# Minibinder substitutions against a Sphingomonadales PemK/MazF toxin

The target is a type II toxin-antitoxin system PemK/MazF family toxin from Sphingomonadales.

Target sequence: MTVFEPGAIVHAPFPHVERAVIVRRPALILATFDTQDTGIGPLAWALMITNAARPAWRGDVLIPDAESIGLLIPSKVRTAKVTTIATGDAIRIGRLDGRVWTEVRSIVLDALDIC

Starting binder: QNPFTAYVVEILQILGELVGFDVPRKDIEKIIEAFFKAKGMKKKDRKKYKKLVLKIFLPQRSLNRKLLKKNQ

In silico complex, binder last:
């Protein structure tokens, strides 16, 4: 219902980094938190998906053929900041897989220093 | 449809703006308490959701600090 697999691309409320506001936008799901014991709705760690034409940050990962997976414009994953989002009213629009997902996952796992 | 979901998300987003600052855990806890108290949350709920917020935020901050170092 509101649990999304790692690599899912959803449309959900996401904080706007430059404006300190919340807007609905595409985001890449990294992990979902089990919040059932707390009685609150589901939460997830997510990365912002943004316009590929925006100035490059180190760690940006281009999404090839973004339109083929439901994104409206050429897009990239910004791995610079993981954010917690509510997924209770999120809409799945696609998923990242293959080489692109492996690259994003590798960047995040390397930062976690887990394997 | 728990109304505390919005409060937890809101405080996590506020705390996320502090990742670039060296804020001790003790001060993070005070910020969470003050925020929940301002929302009118009772003591039992403040304790419960503070624990959840810390469980999510502290690993998130650690990850983001490492990601910030990689990006500059």
């Amino acid at each position: 219902m509101t649990v999304f697999e790692p690599g899912a691309i959803v449309h959900a409320p996401f904080p706007h980094v430059e404006r300190a506001v919340i807007v609905r936008r595409p985001a890449l799901i990294l992990a979902t938190f089990d919040t059932q014991d707390t009685g609150i709705g589901p939460l997830a760690w997510a990365l912002m998906i943004t316009n590929a034409a925006r100035p490059a940050w180190r760690g940006d990962v281009l999404i090839p053929d973004a339109e083929s997976i439901g994104l409206l414009i050429p897009s990239k994953v910004r791995t610079a900041k993981v954010t917690t989002i509510a997924t209770g009213d999120a809409i799945r629009i696609g998923r990242l897989d293959g080489r692109v997902w492996t690259e994003v996952r590798s960047i995040v796992l390397d930062a976690l220093d887990i394997c | 449809q728990n109304p505390f979901t919005a409060y937890v998300v809101e405080i996590l987003q506020i705390l996320g703006e502090l990742v670039g600052f060296d804020v001790p855990r003790k001060d993070i806890e005070k910020i969470i308490e003050a925020f929940f108290k301002a929302k009118g949350m009772k003591k039992k709920d403040r304790k419960k959701y503070k624990k959840l917020v810390l469980k999510i935020f502290l690993p998130q901050r650690s990850l983001n600090r490492k990601l910030l170092k990689k990006n500059q």

All structures and effects here come from comparing computed predictions, and none is measured.

## P59->A/K70->Y/N71->L

The predicted effect of P59->A/K70->Y/N71->L, all in binder helix 3, is stronger binding. K70 forms a salt bridge with target D110, whereas Y70 hydrogen-bonds to it and lays its ring against target I107, A111 and I114. L71 gives up a hydrogen bond to the target R58 backbone but adds contact with target G59. A59 touches target W45 as proline does, and should suit a helix better. Extra nonpolar contact may explain the gain, though the contributions cannot be separated. This design becomes the parent.

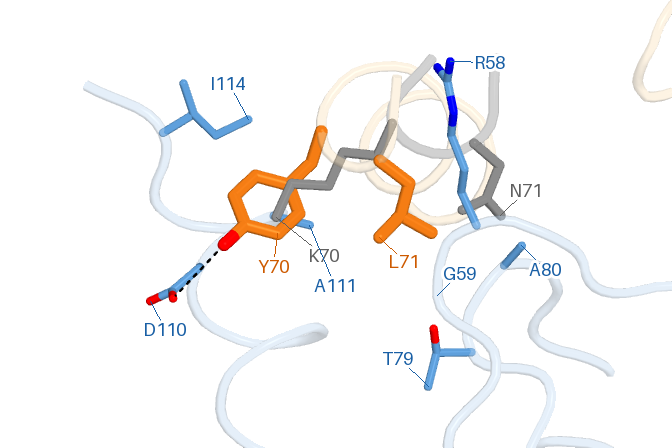
K70->Y and N71->L near target R58, A80, D110 and I114, with old side chains gray, new ones orange and target residues blue. Here and below, any dashes link polar atoms that lie close in one sampled model; a bond that most other predictions lack is treated as absent in the text.

## N2->W/T5->Y/N64->F

Upon N2->W/T5->Y/N64->F, the complex is predicted to form far less readily, and no reliable pose emerges. In the parent, N2 (loop), T5 (helix 1) and N64 (helix 3) hydrogen-bond to the backbone of target G39, G41 and V82, respectively. Bulky rings probably cannot reproduce these close polar contacts.

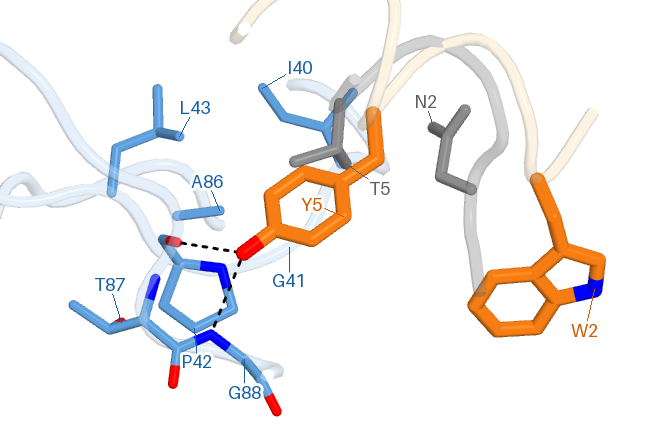
T5->Y and N2->W near target I40, G41 and A86.

## N64->F/L68->F/L71->F

Introduced into helix 3, N64->F/L68->F/L71->F is a large predicted setback. F64 loses the asparagine's contacts with target K81 and V82, including the hydrogen bond, and only grazes target A80. Position 68 stays off the interface, while F71 trades target A80 for I107. The loss at 64 is a plausible cause.

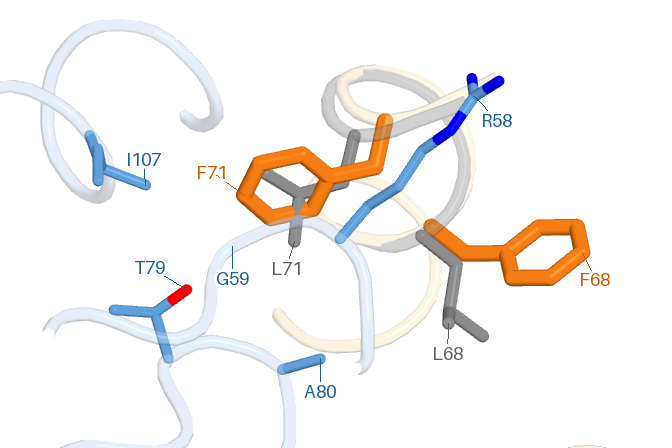
L71->F and L68->F, with target R58, G59, A80 and I107.

## K48->R/L63->Q

Variant K48->R/L63->Q behaves in the model as a severely compromised binder, with no dependable pose. In the parent's helix 3, K48 hydrogen-bonds to the target T38 backbone and L63 sits against target W45, V82 and L112. A polar amide on that hydrophobic patch seems more disruptive than arginine for lysine, but neither is tested alone.

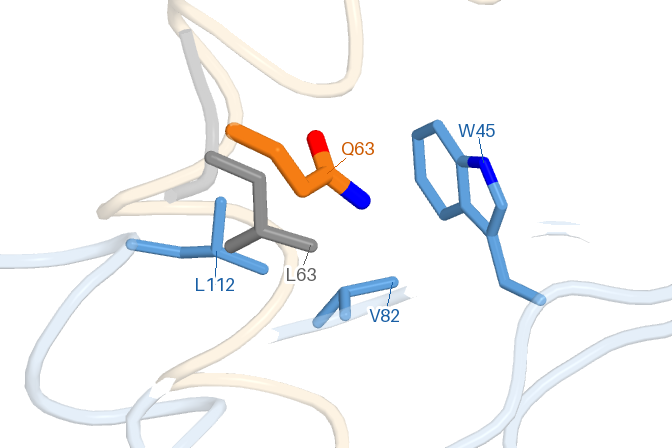
L63->Q laid onto the parent's pose, beside target W45, V82 and L112.

## N64->D/L67->V/Y70->R

The predicted interaction between the target and the N64->D/L67->V/Y70->R variant suffers greatly. D64 still hydrogen-bonds to target V82 but no longer packs there or on K81. V67 shifts from target A111 to V108. R70 makes a salt bridge with target D110 but leaves A111 and I114, suggesting that the charge pair does not make up for lost packing.

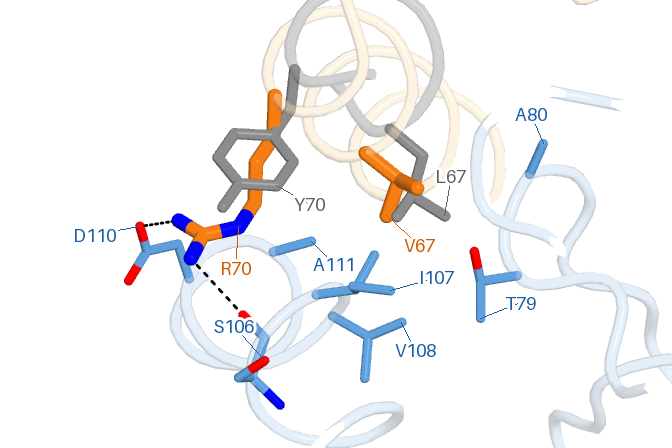
Y70->R and L67->V near target I107, V108, D110 and A111.

## E10->P/Y70->F

The expected effect of E10->P/Y70->F is much weaker binding. P10 still touches target P15, but proline lacks the backbone NH that a helix needs and may distort helix 1. Consistent with this, binder V9 loses target P15, and binder T5 switches its hydrogen bond from target G41 to I40. F70 keeps only target D110 and A111, without the hydrogen bond.

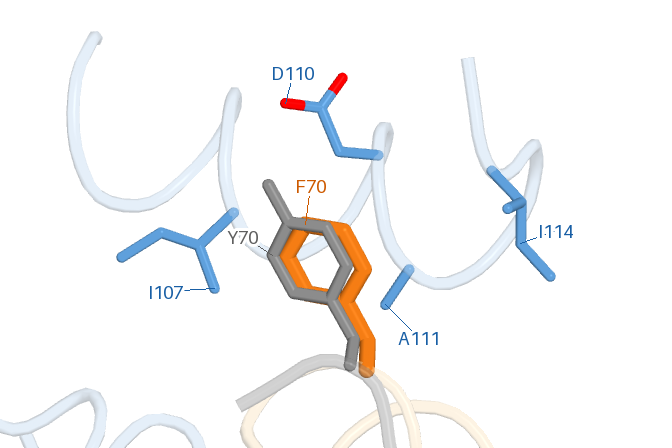
Y70->F beside target I107, D110, A111 and I114.

## Y70->L/L71->A

Upon Y70->L/L71->A, the modelled complex forms far less readily. L70 loses target I107, I114 and the hydrogen bond to D110, and A71 retains only target R58. Both side chains are smaller, so the end of helix 3 probably covers too little of the target.

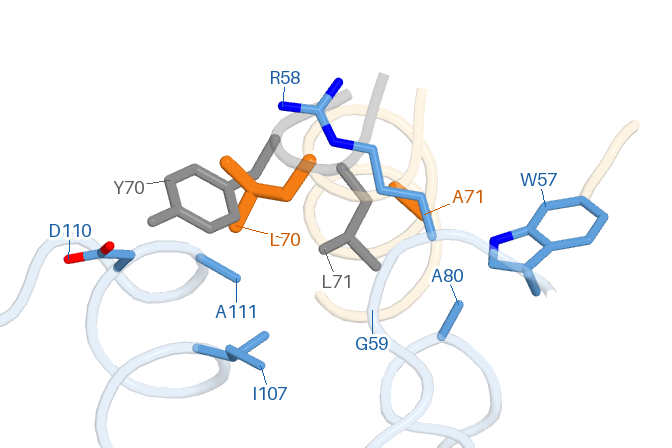
Y70->L and L71->A near target R58, G59, A80, I107 and D110.

## K48->N/L52->R

Introduced into helix 3, K48->N/L52->R is a predicted setback. The shorter N48 makes no lasting contact. R52 takes up a hydrogen bond to the target T38 backbone, but binder Y49 loses its own, and the leucine's packing on target I40 disappears. The hold on this target loop appears to loosen.

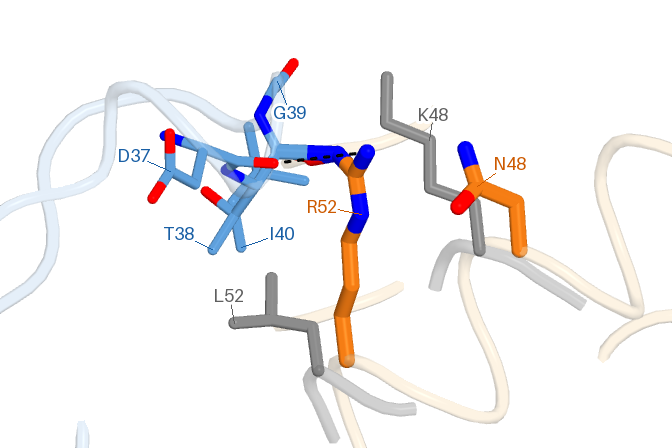
L52->R and K48->N by target D37, T38, G39 and I40.

## Q60->E/Y70->F

Variant Q60->E/Y70->F is predicted to bind about as well as the parent, which stays in place. E60, in helix 3, is close to glutamine in shape and preserves the packing on target W45, V82 and T83 and the hydrogen bonds to T84. F70 keeps the tyrosine's packing here, losing only the hydrogen bond to target D110. The hydroxyl thus seems dispensable, which points toward the proline as the problem in E10->P/Y70->F.

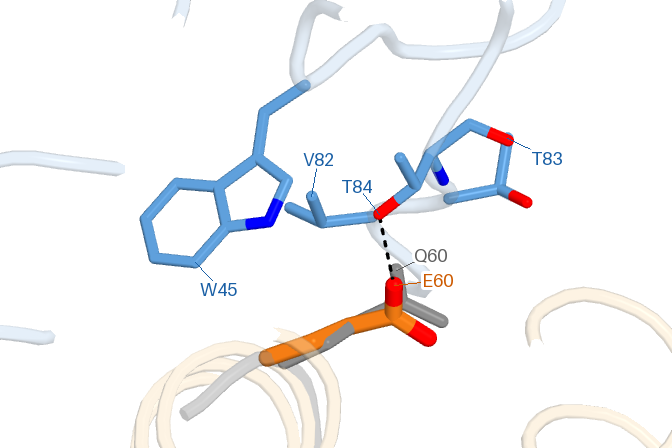
Q60->E beside target W45, V82, T83 and T84.

## L63->F/Y70->R

The computed interaction between the target and the L63->F/Y70->R variant suffers greatly. F63 leaves target W45 and reaches V108 and A111. R70 loses target I107 and I114 and forms no salt bridge with D110. Either change could be responsible, as both alter packing against the same target helix.

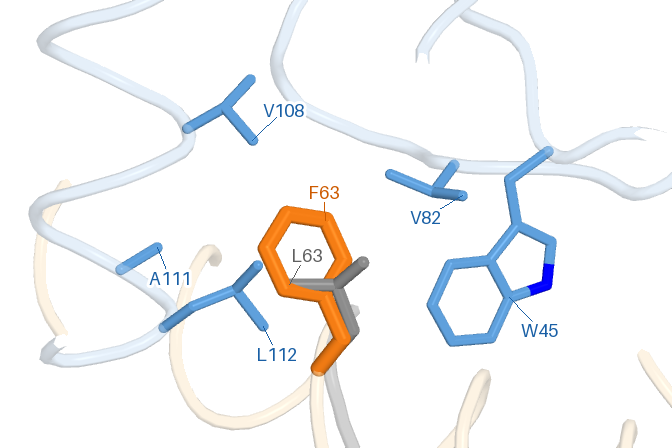
L63->F among target W45, V82, V108, A111 and L112.

## L12->I/E17->R

The computed effect of L12->I/E17->R, both in helix 1, is stronger binding. I12 rests on target T84 just as leucine does. Binder E17 has no stable contact, whereas R17 lies against target V17 and E18 and forms a salt bridge with E18. Swapping a like charge for an opposite one is the most natural explanation, although it is not isolated. Both substitutions are carried into the new parent.

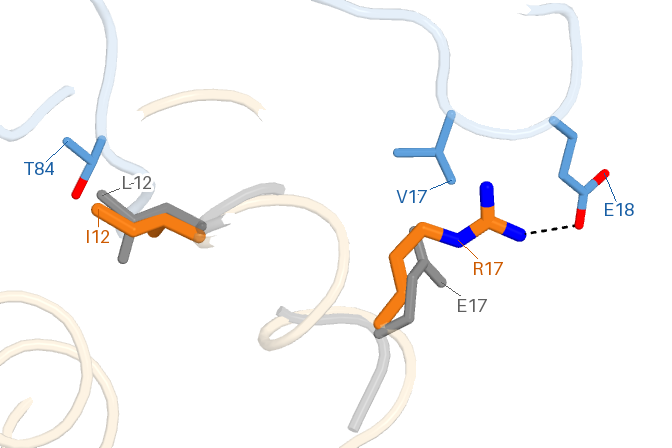
E17->R and L12->I with target V17, E18 and T84.

## N2->T/R17->H

Upon N2->T/R17->H, the complex is predicted to form about as readily, and the parent is retained. T2 loses the hydrogen bond to target G39 and only brushes it. H17 keeps target V17 but loses E18. The contacts do not explain this tolerance, which cautions against crediting the salt bridge alone for the preceding gain.

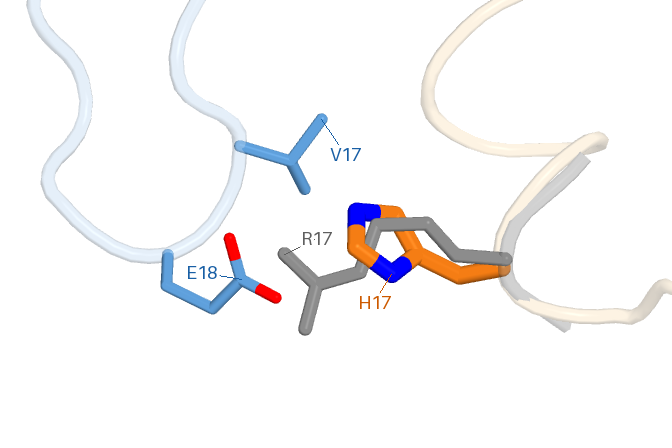
R17->H beside target V17 and E18.

## T5->Q/V9->I

Introduced into helix 1, T5->Q/V9->I is a predicted setback. Q5 hydrogen-bonds to the backbone of target I40 in place of G41. I9 adds target L43, T84 and I85 to the valine's P15 and A86. Farther along, binder I14 loses target V17 and binder R17 loses its salt bridge, so the larger side chains may displace the helix.

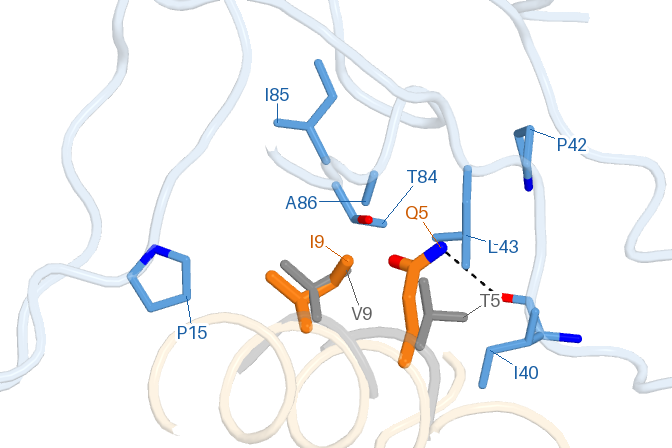
V9->I and T5->Q near target P15, I40, L43, T84 and A86.

## R17->Y/L63->F

Variant R17->Y/L63->F behaves in the model as a compromised binder. Y17 touches target V17 but loses E18. F63 keeps the leucine's partners and adds target L30 and V108. Since histidine also loses E18 without evident cost, a poorer fit of the ring at 63 is plausible, though the contacts do not show one.

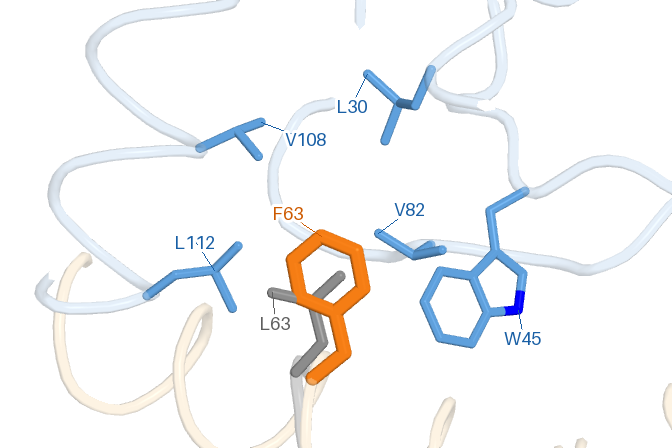
L63->F among target L30, W45, V82, V108 and L112.

## Y49->S/A59->I/L71->T

The predicted interaction between the target and the Y49->S/A59->I/L71->T variant suffers. S49, in helix 3, loses the tyrosine's hydrogen bond and packing at target T38 and scarcely reaches I40. I59 stays on target W45, but binder L63 comes off it. T71 gains a backbone hydrogen bond to target R58 and loses A80. The cost may be spread across all three sites.

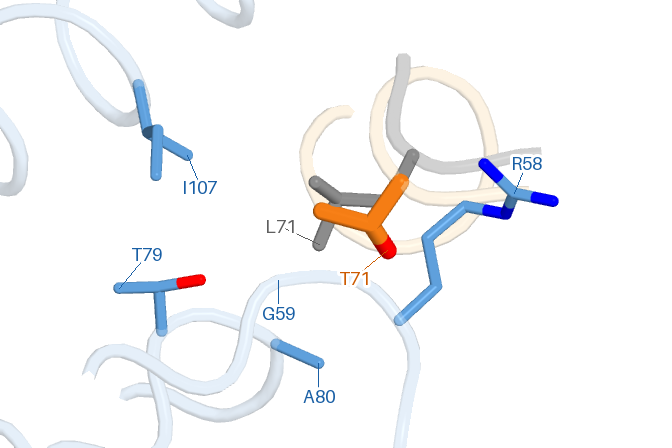
L71->T near target R58, G59 and A80.

## V9->L/L71->Y

The predicted effect of V9->L/L71->Y is much weaker binding. L9 leaves target P15 for L43, T84 and I85, and binder Q13 loses its hydrogen bonds to target T83 and T84. Y71 adds hydrogen bonds to target R58 and T79, but binder Y70 loses target I107. Each larger residue may be unsettling a neighbor.

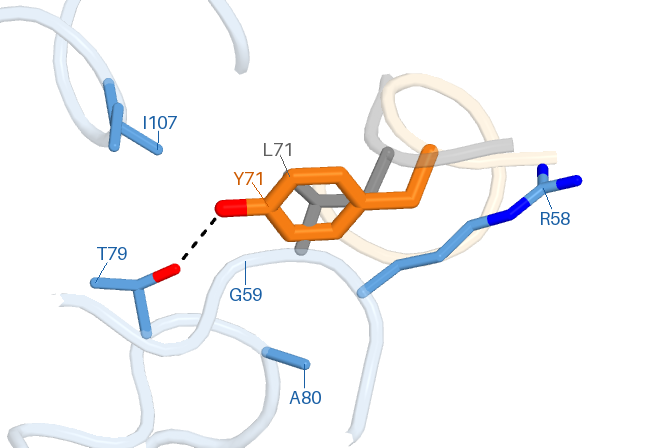
L71->Y near target R58, T79, A80 and I107.

## L52->A/Y70->W

Upon L52->A/Y70->W, the modelled complex forms less readily. A52 is too short to do more than skim target T38 and I40. Despite its size, W70 misses target I107 and I114, and it makes no hydrogen bond to D110. Reduced packing at both sites probably accounts for the decline.

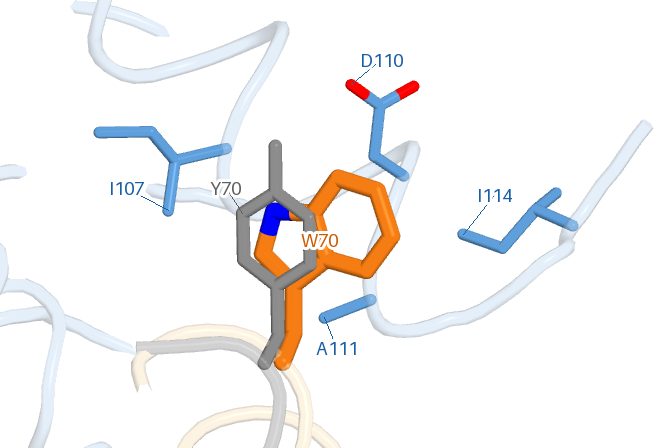
Y70->W beside target I107, D110, A111 and I114.

## K48->M/L63->E

Introduced into helix 3, K48->M/L63->E is a large predicted setback, leaving no trustworthy pose. Methionine lacks the amine with which lysine can bond to the target T38 backbone. Glutamate would put a charge against target W45, V82 and L112. As with L63->Q, a polar group seems ill suited there, but position 48 again changes alongside it.

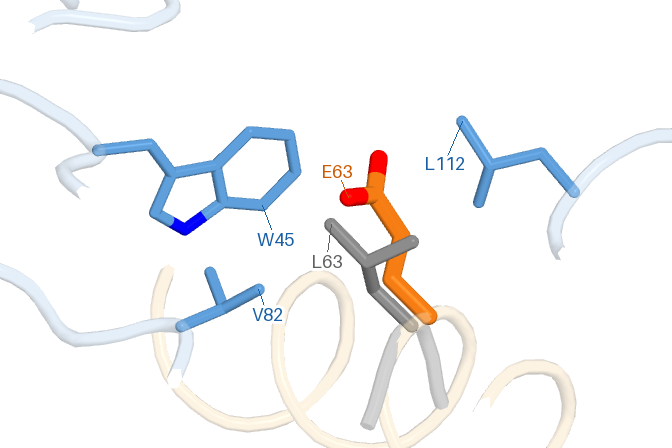
L63->E with target W45, V82 and L112.

## K48->P/A59->S/L71->S

Variant K48->P/A59->S/L71->S is predicted to be a severely compromised binder. P48 loses target T38 and may disturb helix 3. S59 still touches target W45. S71 hydrogen-bonds to the target R58 backbone but gives up G59 and A80. Contacts thin out at both ends of the helix, which may explain the drop.

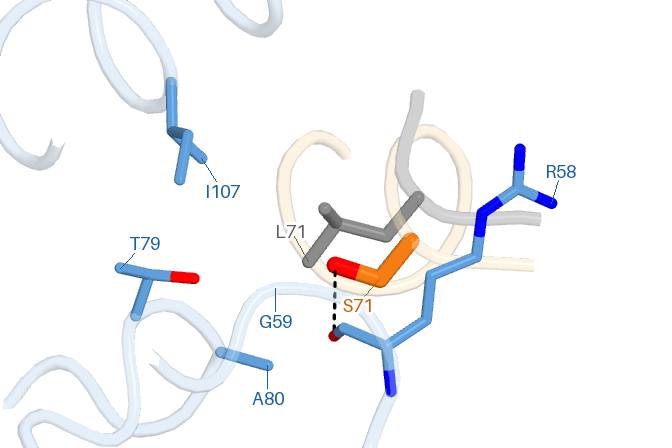
L71->S near target R58, G59 and A80.

## Final design

The best design combines L12->I/E17->R with P59->A/K70->Y/N71->L. It is predicted to bind far better than the starting binder, with a confidently modelled interface.

Final sequence: QNPFTAYVVEIIQILGRLVGFDVPRKDIEKIIEAFFKAKGMKKKDRKKYKKLVLKIFLAQRSLNRKLLKYLQ

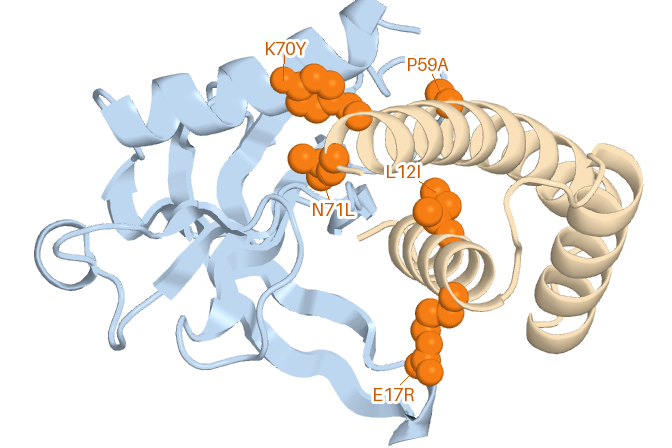
The final complex, with the target pale blue, the binder pale orange and side chains that differ from the start as orange spheres.

## What the target wants

Every design changes several positions, so preferences at single positions are inferences.

Binder helix 3 carries most of the interface. The predictions favor leucine at 63 against target W45, V82 and L112, flanked by polar residues: glutamine or glutamate at 60 for target T84, and asparagine at 64 for the target V82 backbone. They favor tyrosine, or possibly phenylalanine, at 70 across target I107, A111 and I114, and leucine at 71 against target R58, G59 and A80. Binder K48, Y49 and L52 hold the target's T38 to I40 loop through hydrogen bonds and packing.

On helix 1, the predictions favor compact T5 and V9, with Q13 hydrogen-bonding to target T83 and T84. At 17, arginine or histidine by target V17 and E18 appears preferable to glutamate.

The predictions disfavor prolines in the contacting helices, polar or aromatic residues at 63, phenylalanine at 64, larger side chains at 5 and 9, and smaller ones at 49, 52 and 71. Designs with arginine, leucine or tryptophan at 70, or aromatics at 71, also fare worse. Added contacts do not reliably help, particularly when neighboring residues lose theirs.